User: The target is a bacterial FMN reductase.

Target sequence: MKIIGLSGSIAGNKTRIAVNYTLKKIKELSPEMEVELVDLADYNMEFSDGRDYRDYTGDTKKLIEKLIQADAYVIGTPTYQSSIPGVLKNVFDLLPVDSFKDKVISIISTAGSEKHYLSAEYQLKPILYYMKAIVVPKYVFLEDKHYRAGEIVADEISFRLERLAQDTLDSIDSYKILLQRKEDSYDF

Starting minibinder sequence: HDERDDIDRLLIRVIIYIRSEGIDAADMSDAELEEIIRAVQDEYGLEADDDEVSEIAAEVRALLQ

Structure prediction before any mutation:
């Protein structure tokens, strides 16, 4: 079982820090889980032109191939112009539409201030619903004030990220249990 | 496998919603539970008629007991 933490920012490090913190908590709670941080800042992505991702080369193809292989995701997004960044939207445009189908996705949202606390609710969740993900309903919102010297310093935020890590694992387990029950009901 | 349909997809999303929100399904009427199911249905754009919503409600109660 592989969980990818996707950091959807190419400016600064606050989104990456929050995503990586959550992945570390997932690994602590479930040591057998394979976790991987994928930071968009490390990739030189082309804009989607509607082609199949396999027709691209370089970082564009490599990133999409990596994302498709994961079983679940923690997606971190900053707020740019009251929405998700264009670089993150471009990743969704490059993914096959069913890439997230029945995969658990939890969300971390970062912004400069509280004014943008609903951006993930209205701008990211609808995309993930359309792509048929199983979205963990509660997400964690972080502001600049929650960080100091490249670290998360607000204890309430650290607690919420640990809760998000647990909710992610619980959602994965709930889906596995449901699938097992359906297979057992085919007793002929 | 083609046996995944909108009912099963709706069921798991409802279960995850209820657990994530800390809702005790035993404290809810059938109407309240069906209201949650329809709200989740609307968010995901999943198709379910009234009989299917009632079946999902019964399965949610059984799974969350």
């Amino acid at each position: 079982m592989k969980i990818i933490g996707l950091s959807g920012s190419i400016a600064g490090n606050k989104t990456r820090i929050a995503v990586n913190y959550t992945l570390k908590k997932i690994k602590e709670l479930s040591p057998e889980m394979e976790v991987e941080l994928v930071d968009l800042a490390d990739y030189n992505m082309e804009f989607s032109d509607g082609r199949d991702y396999r027709d691209y080369t370089g970082d564009t193809k490599k990133l999409i191939e990596k994302l498709i292989q994961a079983d679940a995701y923690v997606i971190g997004t900053p707020t740019y112009q009251s929405s998700i960044p264009g670089v993150l939207k471009n990743v969704f445009d490059l993914l096959p539409v069913d890439s997230f189908k029945d995969k658990v996705i939890s969300i971390i949202s970062t912004a400069g201030s509280e004014k943008h606390y609903l951006s993930a609710e209205y701008q990211l969740k609808p995309i993930l619903y359309y792509m048929k993900a199983i979205v963990v309903p509660k997400y964690v919102f972080l502001e600049d004030k929650h960080y100091r010297a490249g670290e998360i310093v607000a204890d309430e935020i650290s607690f919420r990220l640990e809760r998000l890590a647990q909710d992610t694992l619980d959602s994965i387990d709930s889906y596995k249990i449901l699938l097992q029950r359906k297979e057992d009901s085919y007793d002929f | 496998h083609d046996e995944r349909d909108d009912i099963d997809r709706l069921l798991i999303r409802v279960i995850i919603y209820i657990r994530s929100e800390g809702i005790d399904a035993a404290d809810m009427s059938d109407a309240e539970l069906e209201e949650i199911i329809r709200a989740v249905q609307d968010e995901y754009g999943l198709e379910a008629d009234d009989d299917e919503v009632s079946e999902i409600a019964a399965e949610v109660r059984a799974l969350l007991q």

Advisor: All structures and outcomes here are computed, so each verdict reflects a predicted interface score and no measured affinity.

User: In the binder's first helix, D8 forms a salt bridge with target K182, and Y17 rests on target P137. What does D8G+Y17F do?

Advisor: The predicted effect is negative, so the starting design remains the parent sequence. F17 still rests on P137, but G8 makes no lasting contact. Losing the charge pair may be the cost, and glycine also tends to destabilize helices.

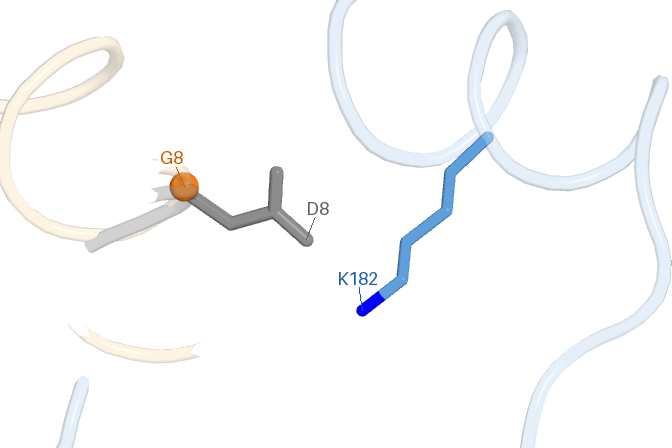
D8G beside target K182, with the old side chain gray, the new one orange and target residues blue. Here and below, any dashes link polar atoms that lie close in one sampled model; only those that persist from model to model count as bonds in the text.

User: What about R13Q+I16V? Binder R13 pairs with target D102, touches I134 and hydrogen-bonds to the K132 and A133 backbone, while binder I16 contacts target I134 and S171.

Advisor: This mutant is superior by the score and becomes the parent sequence. Q13 hydrogen-bonds to the target's V135 backbone, and V16 keeps S171. Binder R9 loses its bridge to target D102 but reaches the Y129 backbone, and binder R19 engages target D170. Shorter side chains may let the helix settle better.

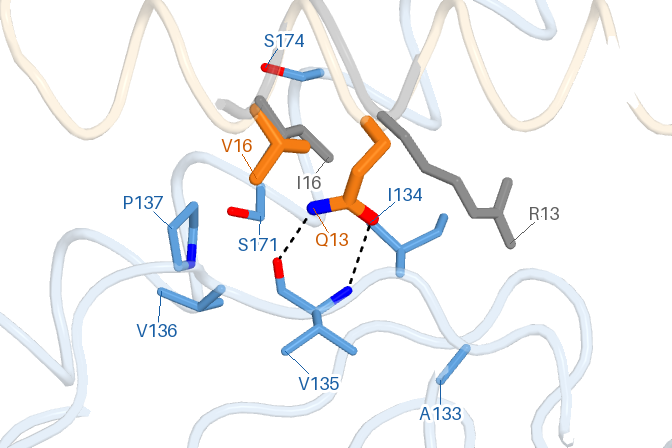
R13Q+I16V near target I134, V135 and S171.

User: And I23L+L63F? Binder I23 lies in a loop without lasting target contact, and L63, in the third helix, touches target R181.

Advisor: The modelled interaction gets stronger, and both mutations carry forward. L23 stays off the target, while F63 spreads across target S174, I177, L178 and R181. Binder I15 also reaches L178, though R19 loses a bridge to target D173. The ring plausibly covers this largely nonpolar helix surface better.

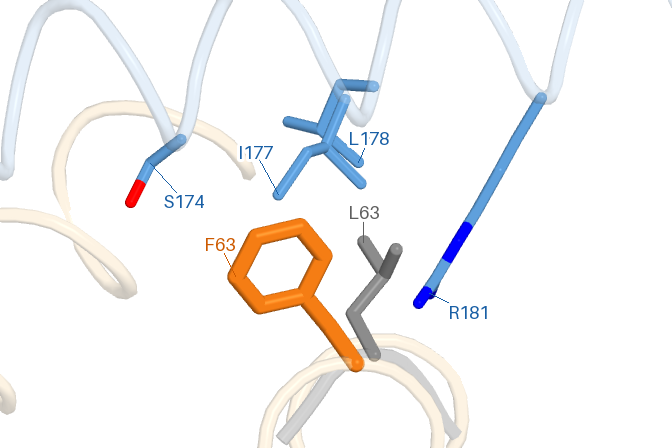
L63F with target S174, I177, L178 and R181.

User: Binder I15 now touches target L178, and V16 sits against target I134 and S171. How does I15Y+V16F fare?

Advisor: It is far inferior by the score, and the parent sequence stays. No reliable bound arrangement emerges, so there are no contacts to interpret. Adjacent aromatic rings may be too bulky here.

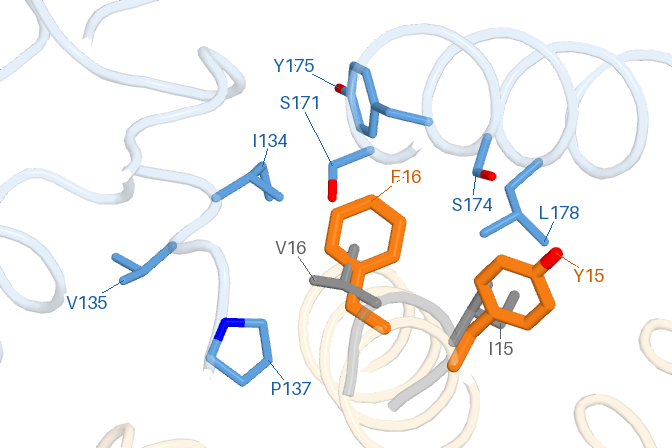
I15Y+V16F near target I134, S171 and L178.

User: What about V16I+A62E? V16 has those same partners, and binder A62 only grazes target R181.

Advisor: The score is essentially unchanged, so neither mutation is kept. I16 contacts target P137 and S171, binder S20 loses P137, and E62 still only grazes R181. Position 16 seems to tolerate either valine or isoleucine.

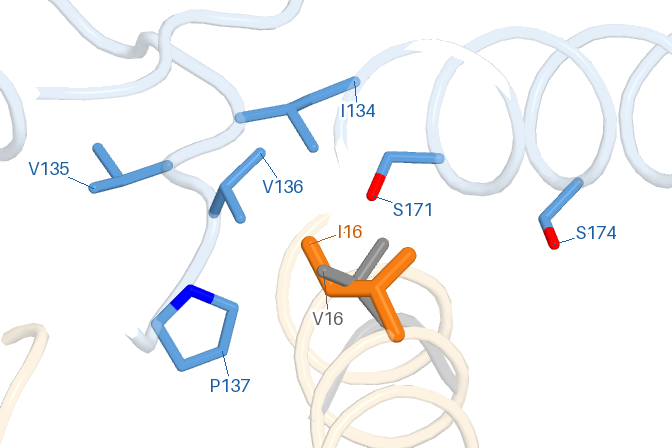
V16I near target I134, P137 and S171.

User: Consider Q13L+R19K+Y44F. Binder Q13 and second-helix Y44 both hydrogen-bond to the target's V135 backbone, and Y44 leans on target Y129. Binder R19 has a salt bridge with target D170 and hydrogen bonds to its backbone and S174.

Advisor: This is predicted to diminish binding and is set aside. L13 touches target I134 and F44 keeps Y129, but neither side chain can hydrogen-bond to V135. K19 retains only S174. The lost polar contacts probably outweigh a new hydrogen bond from binder S20 to target D167.

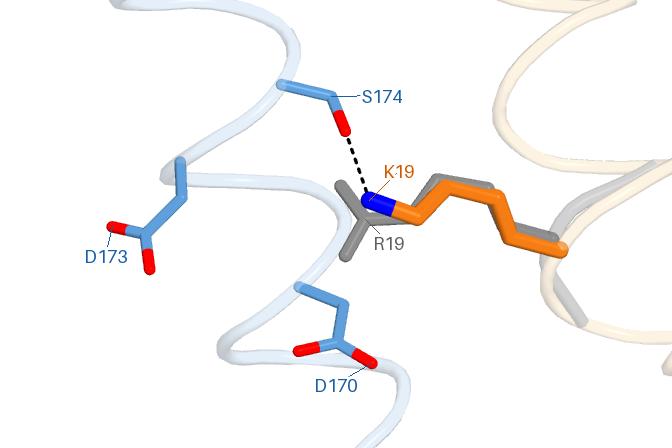
R19K with target D170, D173 and S174.

User: Binder E21 forms a salt bridge with target K138, and D5 just brushes target K101. What happens with D5E+E21M?

Advisor: The predicted effect is positive, giving a new parent sequence. E5 forms a salt bridge with target K132, and M21 lies against target P137 and K138. Glutamate's extra reach could help, as could methionine's nonpolar contact, but their shares cannot be separated.

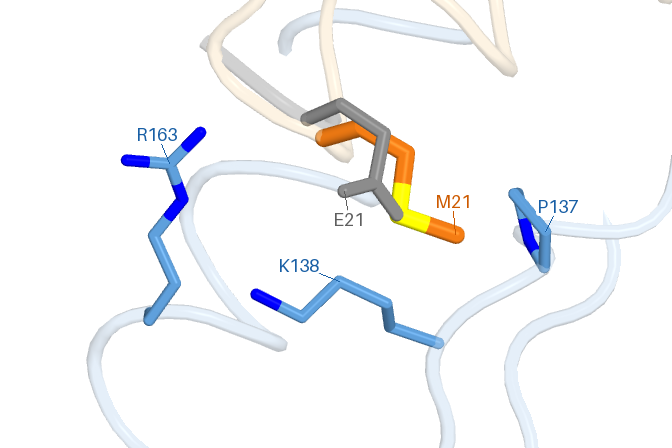
E21M near target P137 and K138.

User: And R19M+F63M? Binder R19 holds target D170 and S174, while F63 covers target S174, I177, L178 and R181.

Advisor: The modelled interaction gets weaker, so the parent sequence stands. M19 touches D170 without the salt bridge or hydrogen bonds, M63 misses R181, and binder M21 slips off target K138. An uncharged side chain probably suits the acidic D170 less well, though F63M may also contribute.

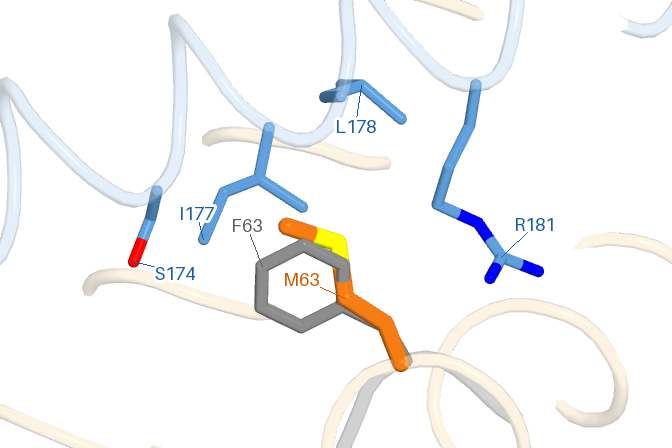
F63M with target S174, I177, L178 and R181.

User: What does Q13W+Y44I do? Both original binder residues hydrogen-bond to the target's V135 backbone, and Y44 also rests against V135 and Y129.

Advisor: The predicted effect is strongly negative, and the mutant is dropped. The binder has no dependable placement on the target. Tryptophan may crowd this loop, and isoleucine lacks tyrosine's reach and hydroxyl.

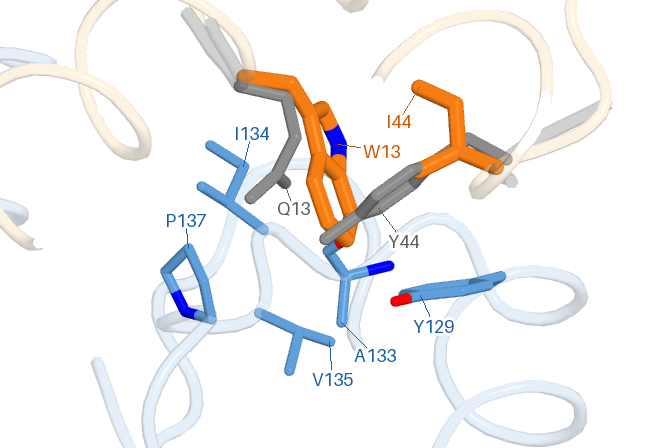
Q13W+Y44I near target Y129, I134 and V135.

User: How about D8N+R19I? Binder D8 pairs with target K182, and R19 binds to target D170 and S174.

Advisor: It is inferior by the score and is not kept. N8 hydrogen-bonds to K182, while I19 only skims target D167, D170 and S174. Both positions give up salt bridges, a likely cost even though binder E5 gains one with target K101.

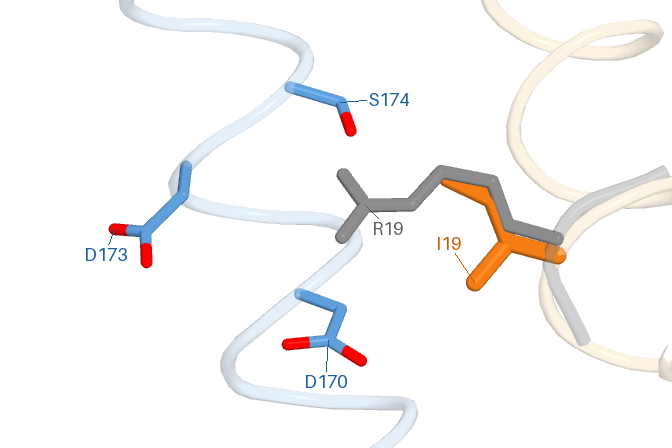
R19I with target D170, D173 and S174.

User: Take I12L+S20V+E43Q. Binder I12 nestles among target I134, S174, Y175 and L178, and S20 touches target P137. Binder E43 hydrogen-bonds to target Y129 but lies near the similarly charged E121.

Advisor: The combination is predicted to boost binding and becomes the parent sequence. L12 keeps the same partners, V20 contacts target V136, P137, K138 and D167, and Q43 rests on Y129. Binder E5 switches from target K132 to K101, and R9 regains target D102. Fuller packing at 20 and relief of repulsion at 43 are both plausible reasons.

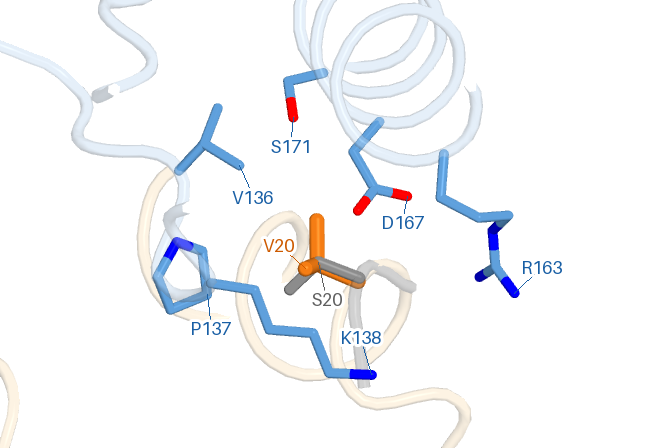
S20V near target V136, P137, K138 and D167.

User: Neither binder L10 nor L64 keeps steady contact with the target. What about L10V+L64F?

Advisor: This mutant is superior by the score, and both mutations carry forward. Neither new residue engages the target either. Binder F63 loses its packing against target R181, and R9 comes near the positive target K132. These contacts do not explain the gain.

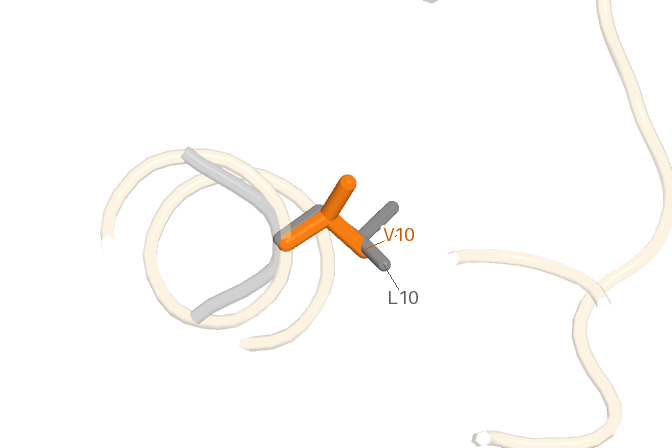
L10V, with no target residue close enough to be drawn.

User: And L11M+V16H? Binder L11 touches target L178, and V16 fits against target I134 and S171.

Advisor: The modelled interaction gets much weaker, leaving the parent sequence in place. M11 keeps L178, and H16 keeps its partners while adding a hydrogen bond to the S171 backbone. However, binder Q13, I15 and R19 lose target I134, L178 and D173, respectively. The histidine ring may push the helix out of position.

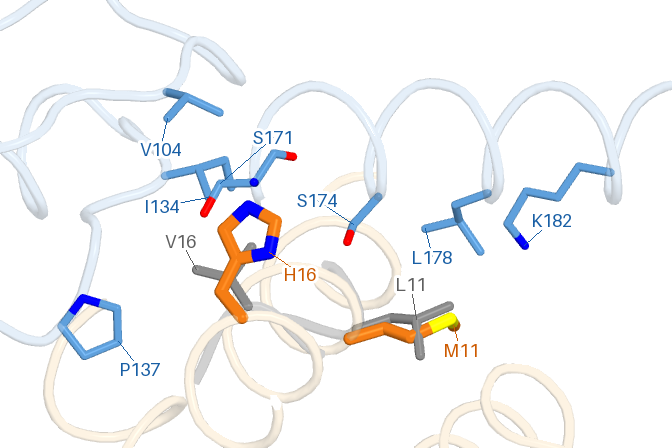
L11M+V16H near target I134, S171 and L178.

User: What does E5Q+R9K do? Binder E5 pairs with target K101. R9, though close to the positive K101 and K132, bridges to target D102 and hydrogen-bonds to the K132 backbone.

Advisor: It is predicted to diminish binding, so it is discarded. Q5 hardly reaches K101, K9 only leans on K132, and binder Y44 loses contact with K132. The vanished salt bridges and hydrogen bond are the likely cause.

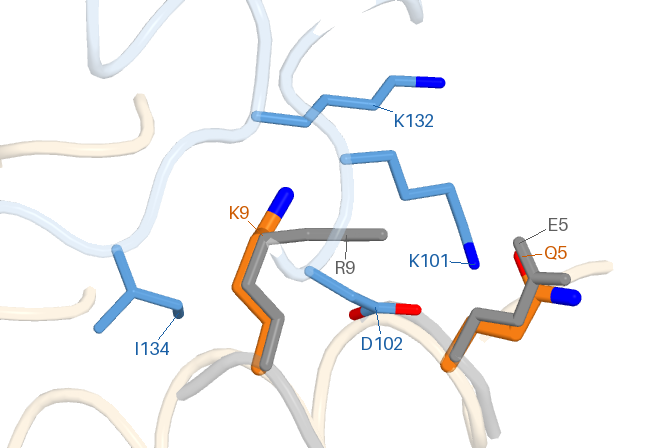
E5Q+R9K with target K101, D102 and K132.

User: What about I15V+Q43V? Binder I15 contacts target L178, and Q43 both rests on and hydrogen-bonds to target Y129.

Advisor: The predicted effect is neutral, and the parent sequence stays. V15 merely brushes target S174, and V43 keeps Y129 without the hydrogen bond. Neither lost contact appears essential.

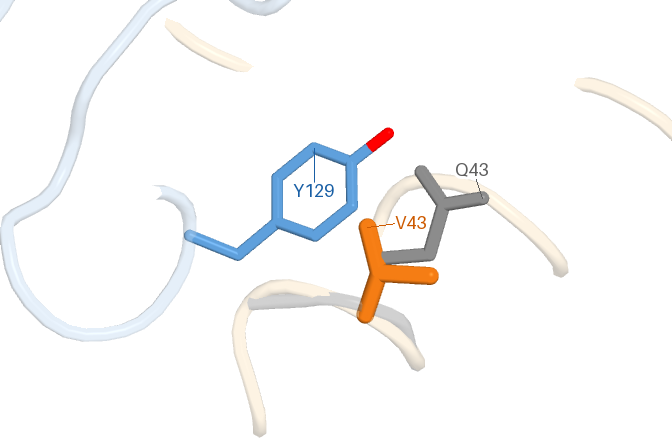
Q43V beside target Y129.

User: Which design is best overall, and what does this target want?

Advisor: The best, far superior to the start by the score and with a confidently predicted interface, carries D5E+L10V+I12L+R13Q+I16V+S20V+E21M+I23L+E43Q+L63F+L64F.

Its sequence is: HDEREDIDRVLLQVIVYIRVMGLDAADMSDAELEEIIRAVQDQYGLEADDDEVSEIAAEVRAFFQ

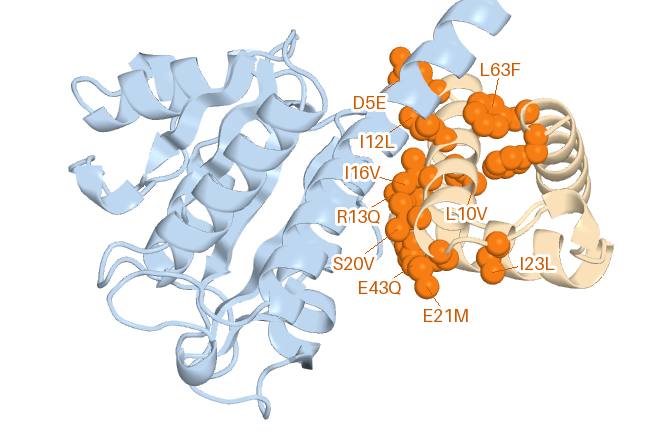
The final complex, with the target pale blue, the binder pale orange and side chains that differ from the start as orange spheres.

Every mutant combines mutations, so individual preferences are inferences. The predictions favor a first helix with aliphatic residues at binder 11, 12 and 16 against target I134, S171, Y175 and L178. They also favor V20 and M21 over the target's V136 to K138 loop, and F63 against target I177 and L178.

Around this core, they favor binder Q13 and Y44 for hydrogen bonds to the target's loop backbone, and a neutral residue at 43 beside target Y129. Acidic residues at binder 5 and 8 suit target K101 and K182, while arginines at 9 and 19 suit target D102 and D170.

They disfavor stripping away those salt bridges and backbone hydrogen bonds. The largest predicted losses come in mutants with a ring at binder 16 or tryptophan at 13, so those positions are best kept compact.